The target is a DUF86 domain-containing protein from the bacterium Calditrichota, DUF being shorthand for "domain of unknown function". The binder is a minibinder, a small helical protein of 79 residues. Every structure and every outcome described here is computed by a model that scores predicted interfaces; nothing has been measured, and whether any of these designs really binds is unknown.

Target sequence: MSQRNEIYVVDILHAARLVQSFLLNVDRGAFDRDIMRQSAVIHQLMVIGEAAKHISQQFKDDHPEVPWKDMAGMRDILIHAYRRINLDEVWSAAKVHVPDLIRQIEPLMPSNQ
Starting design: MESMEEMVERMVKEGASPDEIYAAYTARIAAGEDSAEAYAEAAERIREIAEELPDDEEAMKDFLFHLGWMLERLSEQAQ

In silico complex, binder last:
């Protein structure tokens, strides 16, 4: 179980770092004009939310400082049955929640990073 | 030549992951050979595929709805 949770922690951190890289020196206006960048960010937010879903409840209870609820909420941005994606929520998740989750999940990396 | 929606549908049936489908799909868009009309047709079909999947395929359904959304926007951008 702990090795399985470690895999998902690595997936979350990798995806979160990709989100940051996609938005480096990108303002909201540039983001709004770039459909492929929007898609790349959304895809990684989906990866984060899906990986977080697979982390055991015991692991989440052991690490209450980590924003598990915010990660679950990232999947809700996509609203799977509704065919609408809210770019305000995507931007907020990427610029506000992702940096916070990186800081909180980095100490949980297996071995050294 | 296989259409975008035929490619996506085939990959879903073959058990490809969302990451694998995403990679193929973005490569297809980067090639730039599809028309605005092709994007619109693919968006419609891909959302239908998502709706037809069992409800317990949540990750794939969400991914396909995202794909359809992006194609619709690309179609609108291309006019």
């Amino acid at each position: 179980m702990s090795q399985r949770n470690e895999i998902y922690v690595v997936d979350i951190l990798h995806a979160a770092r990709l989100v940051q890289s996609f938005l480096l020196n990108v303002d909201r206006g540039a983001f709004d004009r770039d459909i492929m960048r929007q898609s790349a960010v959304i895809h990684q937010l989906m990866v984060i939310g899906e990986a977080a879903k697979h982390i055991s409840q015991q692991f989440k209870d052991d690490h209450p400082e980590v924003p598990w609820k915010d990660m679950a909420g990232m999947r809700d941005i996509l609203i799977h049955a509704y065919r609408r994606i809210n770019l305000d929520e995507v931007w907020s998740a990427a610029k506000v929640h992702v940096p916070d989750l990186i800081r909180q999940i980095e100490p949980l990396m297996p071995s050294n990073q | 030549m296989e259409s975008m929606e035929e490619m996506v549908e085939r990959m879903v049936k073959e058990g490809a992951s969302p990451d694998e489908i995403y990679a193929a799909y973005t490569a297809r868009i980067a090639a730039g050979e599809d028309s605005a009309e092709a994007y619109a047709e693919a968006a419609e079909r891909i959302r239908e595929i998502a709706e037809e999947l069992p409800d317990d395929e949540e990750a794939m359904k969400d991914f396909l709805f995202h794909l359809g959304w992006m194609l619709e926007r690309l179609s609108e951008q291309a006019q």

The site lies mostly on the target's helices. Ile35, Met36, Ile42 and Met46 offer greasy surface, Gln38, Ser39 and His43 add polar groups among them, and Glu50, Lys53 and Arg75 bring charge. A loop contributes Leu78, Arg83, Arg84 and Ile85. The starting design covers this surface mainly with its helices 2 and 4. Each design below changes the reference, meaning the best design so far, and replaces it only if predicted binding improves.

Q: What does A30Q do on the binder's helix 2, where Ala30 has no steady contact with the target?

A: Predicted binding is essentially unchanged, so the starting design remains the reference. Gln30 makes no steady contact either. The likely reason is simple: a polar side chain that never meets the target has little to add or spoil.

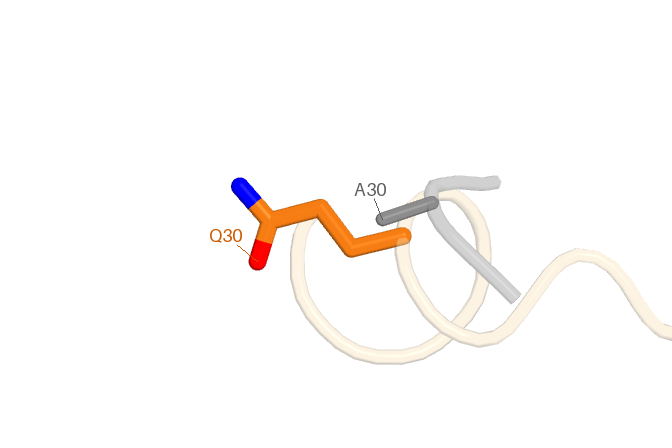
Close-up of A30Q, with the old side chain gray and the new one orange; target residues are blue in these views, but none is close enough to be drawn here. Here and below, any dashes link polar atoms that lie close in one sampled model; a bond that most other predictions lack is treated as absent in the text.

Q: Near the end of helix 4, the binder's Gln77 packs against the target's Ile35. How does Q77I fare?

A: It is a far poorer predicted binder, and the reference stays. The model no longer settles on a trustworthy placement for the complex, so contacts can't be compared. Ile77 should suit a greasy neighbor like Ile35, which suggests that this position needs something other than extra greasiness.

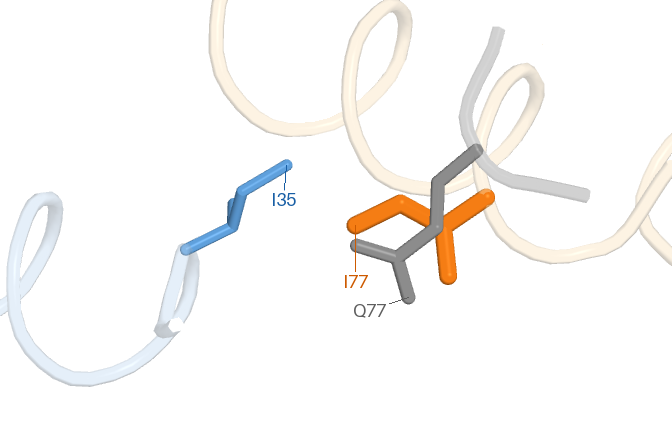
Close-up of Q77I, with the target's Ile35.

Q: Pro18 sits at the start of helix 2, only just within reach of the target's His43. What follows from P18T?

A: Predicted binding is stronger, and P18T joins the reference. Thr18 comes no closer to His43 than Pro18 did. Elsewhere, the binder's Tyr22 now packs on Ser39, and Trp69 trades Ile42 for Arg84. These small shifts don't clearly explain the gain; losing proline's rigidity may matter.

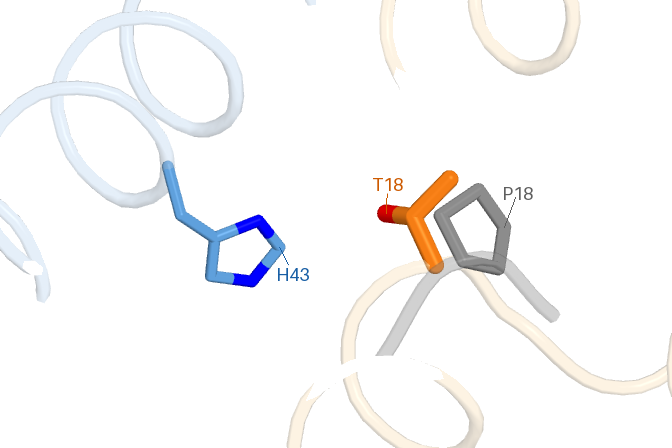
Close-up of P18T, with the target's His43.

Q: On helix 4, the binder's Arg73 packs on Ile35 and hydrogen-bonds to Gln38. What if R73G removes that side chain?

A: The computed outcome is about level with the reference, which is kept. Gly73 hardly reaches Ile35, and the bond to Gln38 is gone. Tyr22 also loses Ser39 and Trp69 loses Arg84, while Trp69 gains Ile42 and Met70 gains Met36. Those new greasy contacts may offset the losses.

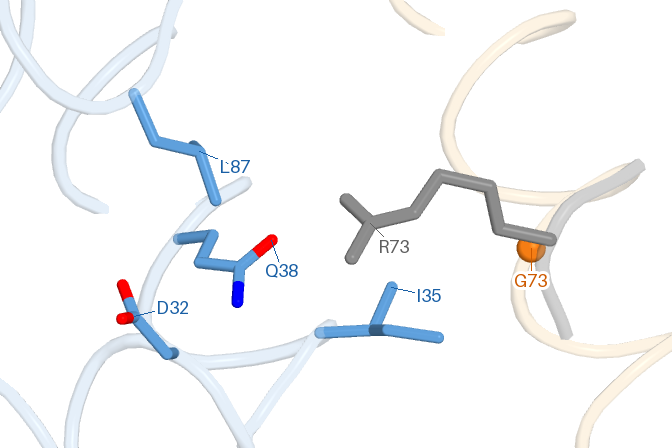
Close-up of R73G, with the target's Asp32, Ile35, Gln38 and Leu87.

Q: Does Q77L, which puts leucine where Gln77 packs on the target's Ile35, change the picture?

A: It is expected to hurt binding badly, so Gln77 stays. As with isoleucine, the model gives no pose it can stand behind. Two differently shaped greasy side chains fail alike here, so polarity seems to matter more than exact shape.

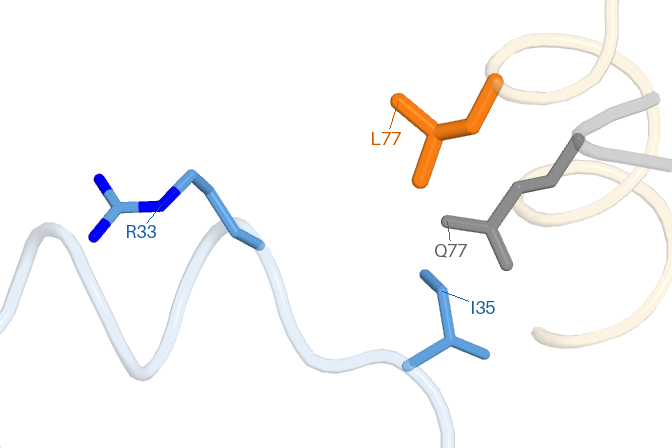
Close-up of Q77L, with the target's Arg33 and Ile35.

Q: The binder's Tyr22, on helix 2, hydrogen-bonds to Ser39 and to the backbone of Ala40 while packing on Ser39 and His43. What does Y22F do by deleting its hydroxyl?

A: It is a better predicted binder and becomes the reference. Phe22 gives up both hydrogen bonds but packs on Ser39, Ala40 and His43. The aromatic ring probably counts for more here than the hydroxyl, which is costly to strip of water.

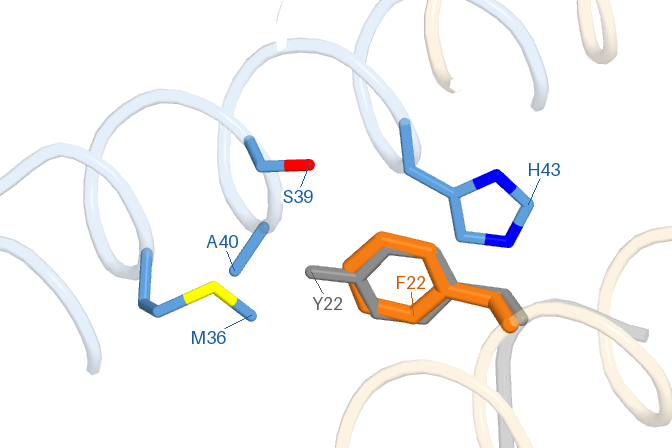
Close-up of Y22F, with the target's Met36, Ser39, Ala40 and His43.

Q: Ala59, on helix 4, packs on the target's Glu50. What is the effect of the larger side chain in A59I?

A: The mutation is computed to be unfavorable, and Ala59 is retained. Ile59 still packs on Glu50, so no contact is lost. A bulkier, greasier group is probably a poor match for a charged neighbor.

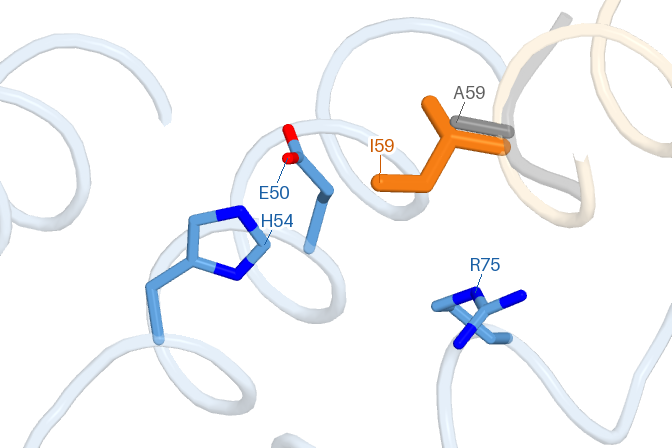
Close-up of A59I, with the target's Glu50, His54 and Arg75.

Q: Glu41, on the binder's helix 3, has no steady contact with the target. What happens with E41F?

A: Predicted binding is weaker, and the reference is unchanged. Phe41 doesn't touch the target steadily either, though the binder's Leu74 loses its packing on Met36. That one loss hardly explains the result; a large greasy residue away from the interface may simply suit the binder itself poorly.

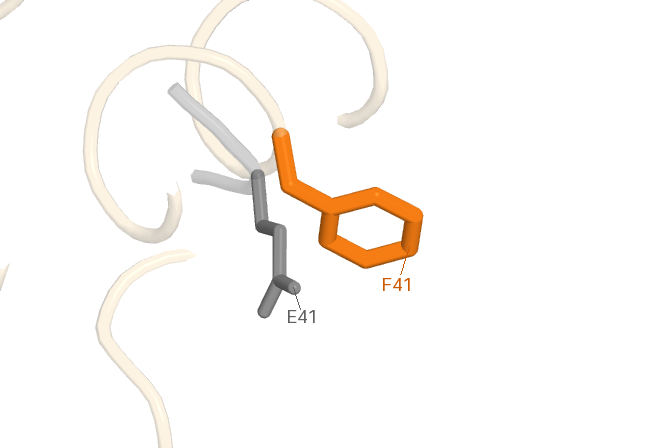
Close-up of E41F, with no target residue close enough to be drawn.

Q: Tyr25, on helix 2, packs on the target's Met36. How does Y25T, with its much smaller side chain, compare?

A: It comes out roughly even with the reference, which keeps Tyr25. Thr25 has no steady contact. His66 loses its hydrogen bond to Ser39 and its packing on His43, and Met70 loses Gln38, while Trp69 gains Ile42. The contacts alone would suggest a cost, so why the prediction holds steady is unclear.

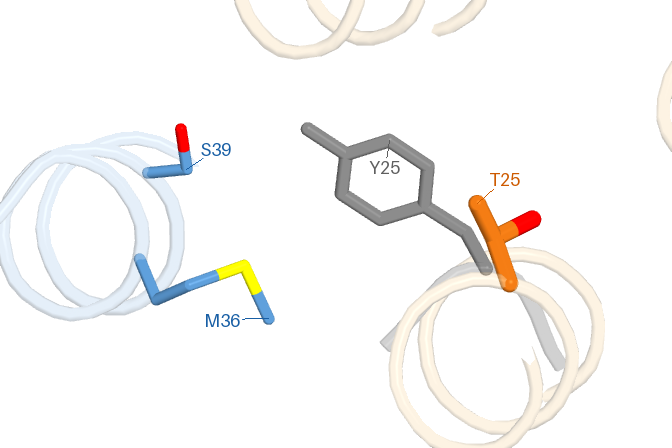
Close-up of Y25T, with the target's Met36 and Ser39.

Q: His66, in the middle of helix 4, hydrogen-bonds to Ser39 and packs on Ser39, Ile42, His43 and Met46. Can leucine stand in for it, as in H66L?

A: The model sees little difference, and His66 stays in the reference. Leu66 keeps Ile42, His43 and Met46 but loses Ser39. Around it, Asp19 loses its hydrogen bond to His43 as Thr18 gains one, Trp69 gains Ile42, Met70 loses Gln38 and Leu74 loses Met36. Greasy packing probably makes up for the lost polar contact.

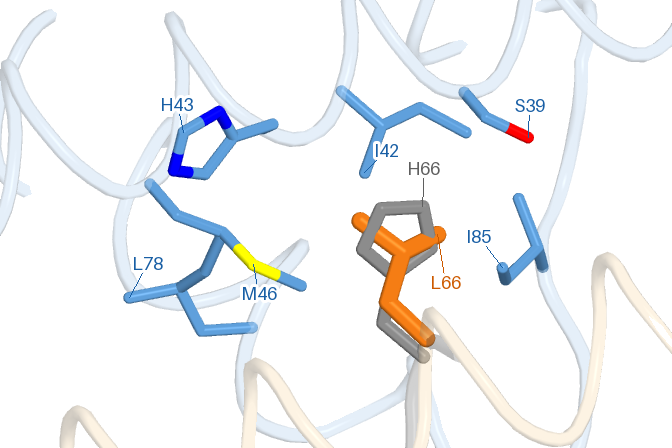
Close-up of H66L, with the target's Ser39, Ile42, His43, Met46, Leu78 and Ile85.

Q: Thr26, on helix 2, packs on the target's Met36. What does T26Y bring?

A: Predicted binding is stronger, and the reference now carries Tyr26. The listed contact is the same, Met36, but a large aromatic ring can cover more of that greasy side chain than threonine can, which is the likely source of the gain.

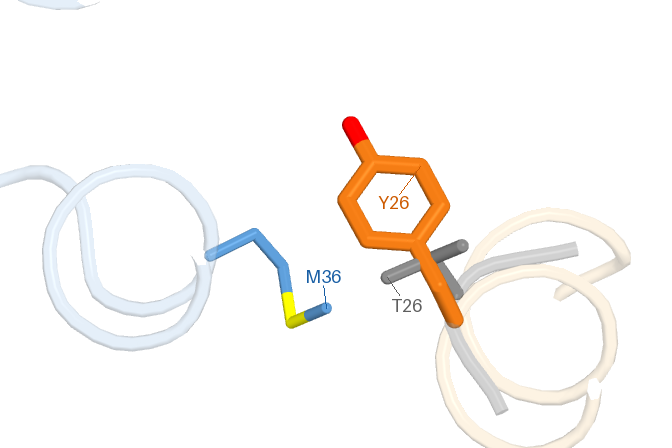
Close-up of T26Y, with the target's Met36.

Q: What does the big aromatic side chain of Q77W do where Gln77 packs on Ile35?

A: It is expected to hurt a great deal, so the reference keeps Gln77. Trp77 does pack on Ile35, and Trp69 gains Arg83. But Tyr25 loses Met36, Asp62 loses Leu78, and His66 loses its hydrogen bond to the backbone of Ser39. Touching Ile35 is evidently not enough; a large greasy group seems to disturb the rest of the interface.

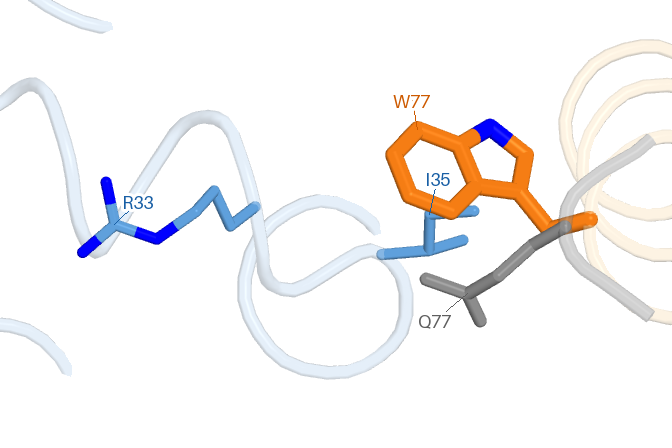
Close-up of Q77W, with the target's Arg33 and Ile35.

Q: Met70, on helix 4, packs on the target's Ile35, Gln38 and Ser39. How does M70F turn out?

A: It is a far poorer predicted binder, and Met70 remains. Phe70 keeps all three contacts and adds Ile42 and Ile85. However, His66 loses its hydrogen bonds to Ser39, both side chain and backbone, and Asp62 loses Leu78. A rigid ring probably fits less easily here than flexible methionine, at its neighbors' expense.

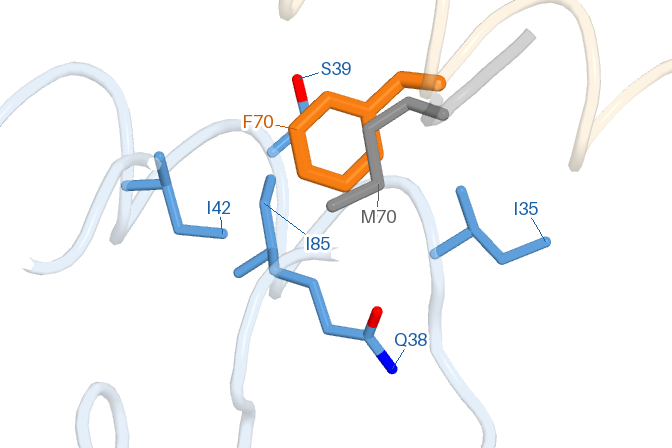
Close-up of M70F, with the target's Ile35, Gln38, Ser39, Ile42 and Ile85.

Q: Ala27, on helix 2, makes no steady contact with the target. Does the negative charge of A27E matter?

A: Hardly, by the model's reckoning: predicted binding stays level and the reference stands. Glu27 has no steady contact either, so its charge is probably too far from the target to count.

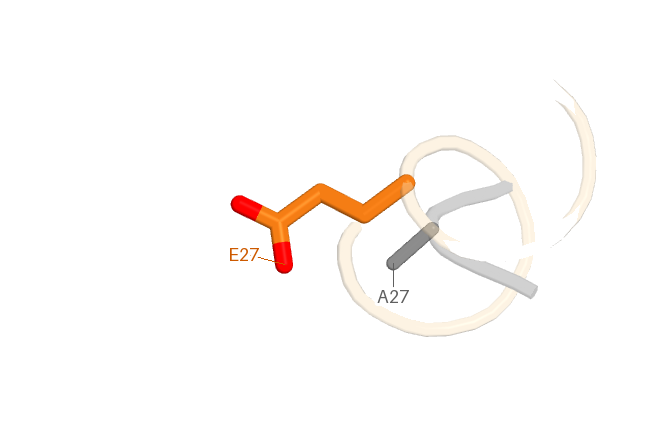
Close-up of A27E, with no target residue close enough to be drawn.

Q: What about A38Q on helix 3, where Ala38 also lacks a steady target contact?

A: It is predicted to bind about as well as the reference, which is kept. Gln38 of the binder stays clear of the target. Asp62 loses Leu78 and Phe65 loses Arg83, with no visible penalty, so those two contacts may be marginal.

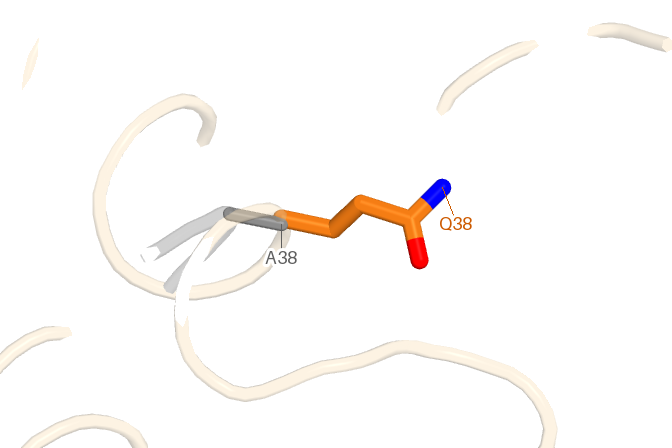
Close-up of A38Q, with no target residue close enough to be drawn.

Q: R73E reverses the charge at Arg73, which packs on Ile35 and hydrogen-bonds to the target's Gln38. What is the result?

A: The mutation is computed to be unfavorable, and Arg73 stays. Glu73 still packs on Ile35 and forms a salt bridge with Arg84, but the bond to Gln38 goes, as do Asp62's contact with Leu78, Phe65's with Arg83 and His66's packing on His43. Since glycine is tolerated here, the negative charge itself is the likelier problem, perhaps because the target's Asp32 is nearby.

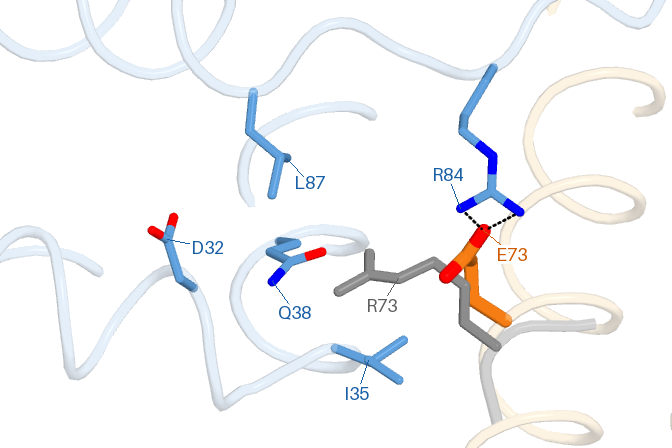
Close-up of R73E, with the target's Asp32, Ile35, Gln38, Arg84 and Leu87.

Q: Phe63, on helix 4, packs on the target's His43. What does F63T do to that?

A: Predicted binding is much weaker, and the reference keeps Phe63. Thr63 has no steady contact, Tyr25 loses Met36 and Asp62 loses Leu78. The small side chain probably can't replace the ring's packing.

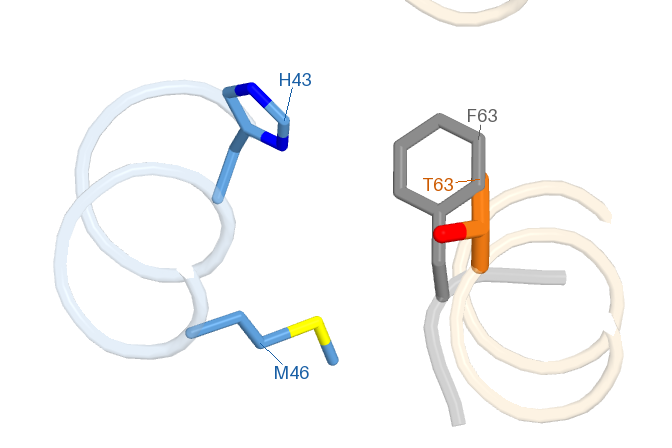
Close-up of F63T, with the target's His43 and Met46.

Q: Could F63E work instead, swapping the ring that packs on His43 for a charged group?

A: It is a poorer predicted binder, though the drop is smaller than with threonine, and Phe63 stays. Glu63 hydrogen-bonds to His43 and Trp69 gains Ile42, while Tyr25 loses Met36, Asp62 loses Leu78 and His66 loses its bond to Ser39's backbone. The new bond may recover part of what the ring supplied, but not all.

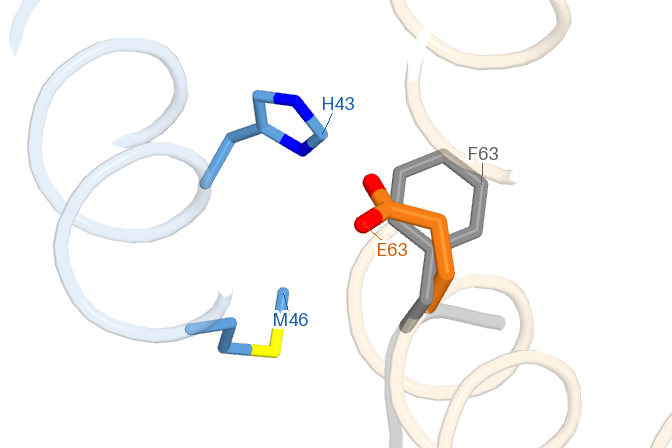
Close-up of F63E, with the target's His43 and Met46.

Q: Tyr26 packs on the target's Met36. How does Y26N, with a small polar side chain, perform?

A: It is expected to hurt severely, so Tyr26 is kept. Asn26 has only a glancing contact with Met36. Tyr25 loses both its packing on Met36 and its hydrogen bond to Ser39, and Met70 loses Ile35. A small polar group is probably a poor partner for greasy Met36.

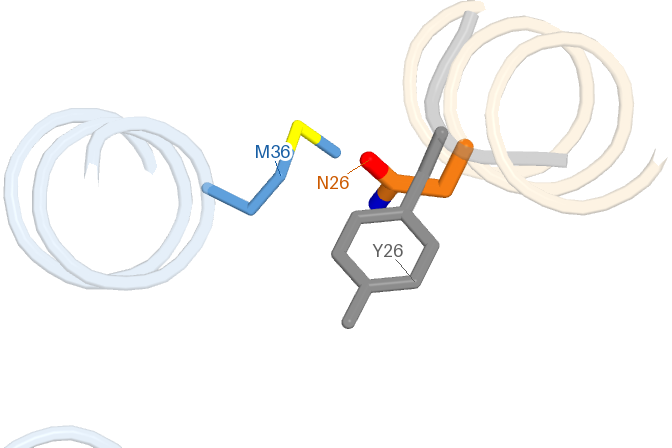
Close-up of Y26N, with the target's Met36.

The best design overall is therefore the start plus P18T/Y22F/T26Y, and it is a far better predicted binder than the starting design.

Final design: MESMEEMVERMVKEGASTDEIFAAYYARIAAGEDSAEAYAEAAERIREIAEELPDDEEAMKDFLFHLGWMLERLSEQAQ

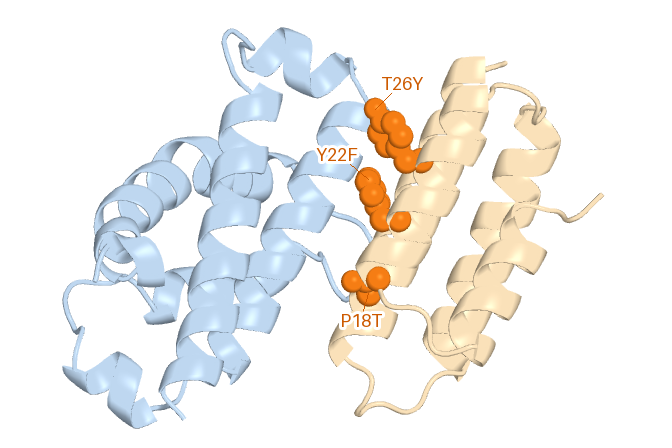
The whole final complex, target pale blue and binder pale orange, with the side chains that differ from the start shown as orange spheres.

What does this target want from a binder? The predictions favor aromatic rings on helix 2: phenylalanine at 22, against Ser39, Ala40 and His43, and tyrosine at 26, against Met36. On helix 4 they favor phenylalanine at 63, facing His43, since neither threonine nor glutamate replaces it. Met70 is best left flexible rather than turned into a ring, and Ala59 best left small beside Glu50.

Position 77 calls for glutamine's polarity: isoleucine, leucine and tryptophan all cost heavily, despite greasy Ile35 next door. At 73, arginine and glycine score alike but glutamate is worse, so negative charge is the thing to avoid. Positions 25 and 66 look more forgiving, though each was tried with one replacement, before Tyr26 was in place. Threonine at 18 helps for reasons the contacts leave open. Asp19 near His43, and Glu58 near Lys53 and Arg75, make sensible polar pairings in the final model, but neither was varied.

Away from the interface, polar changes at 27, 30 and 38 make little difference, while phenylalanine at 41 is unfavorable. More contact is not automatically better: the predictions favor side chains that suit their own spot and leave their neighbors' contacts intact.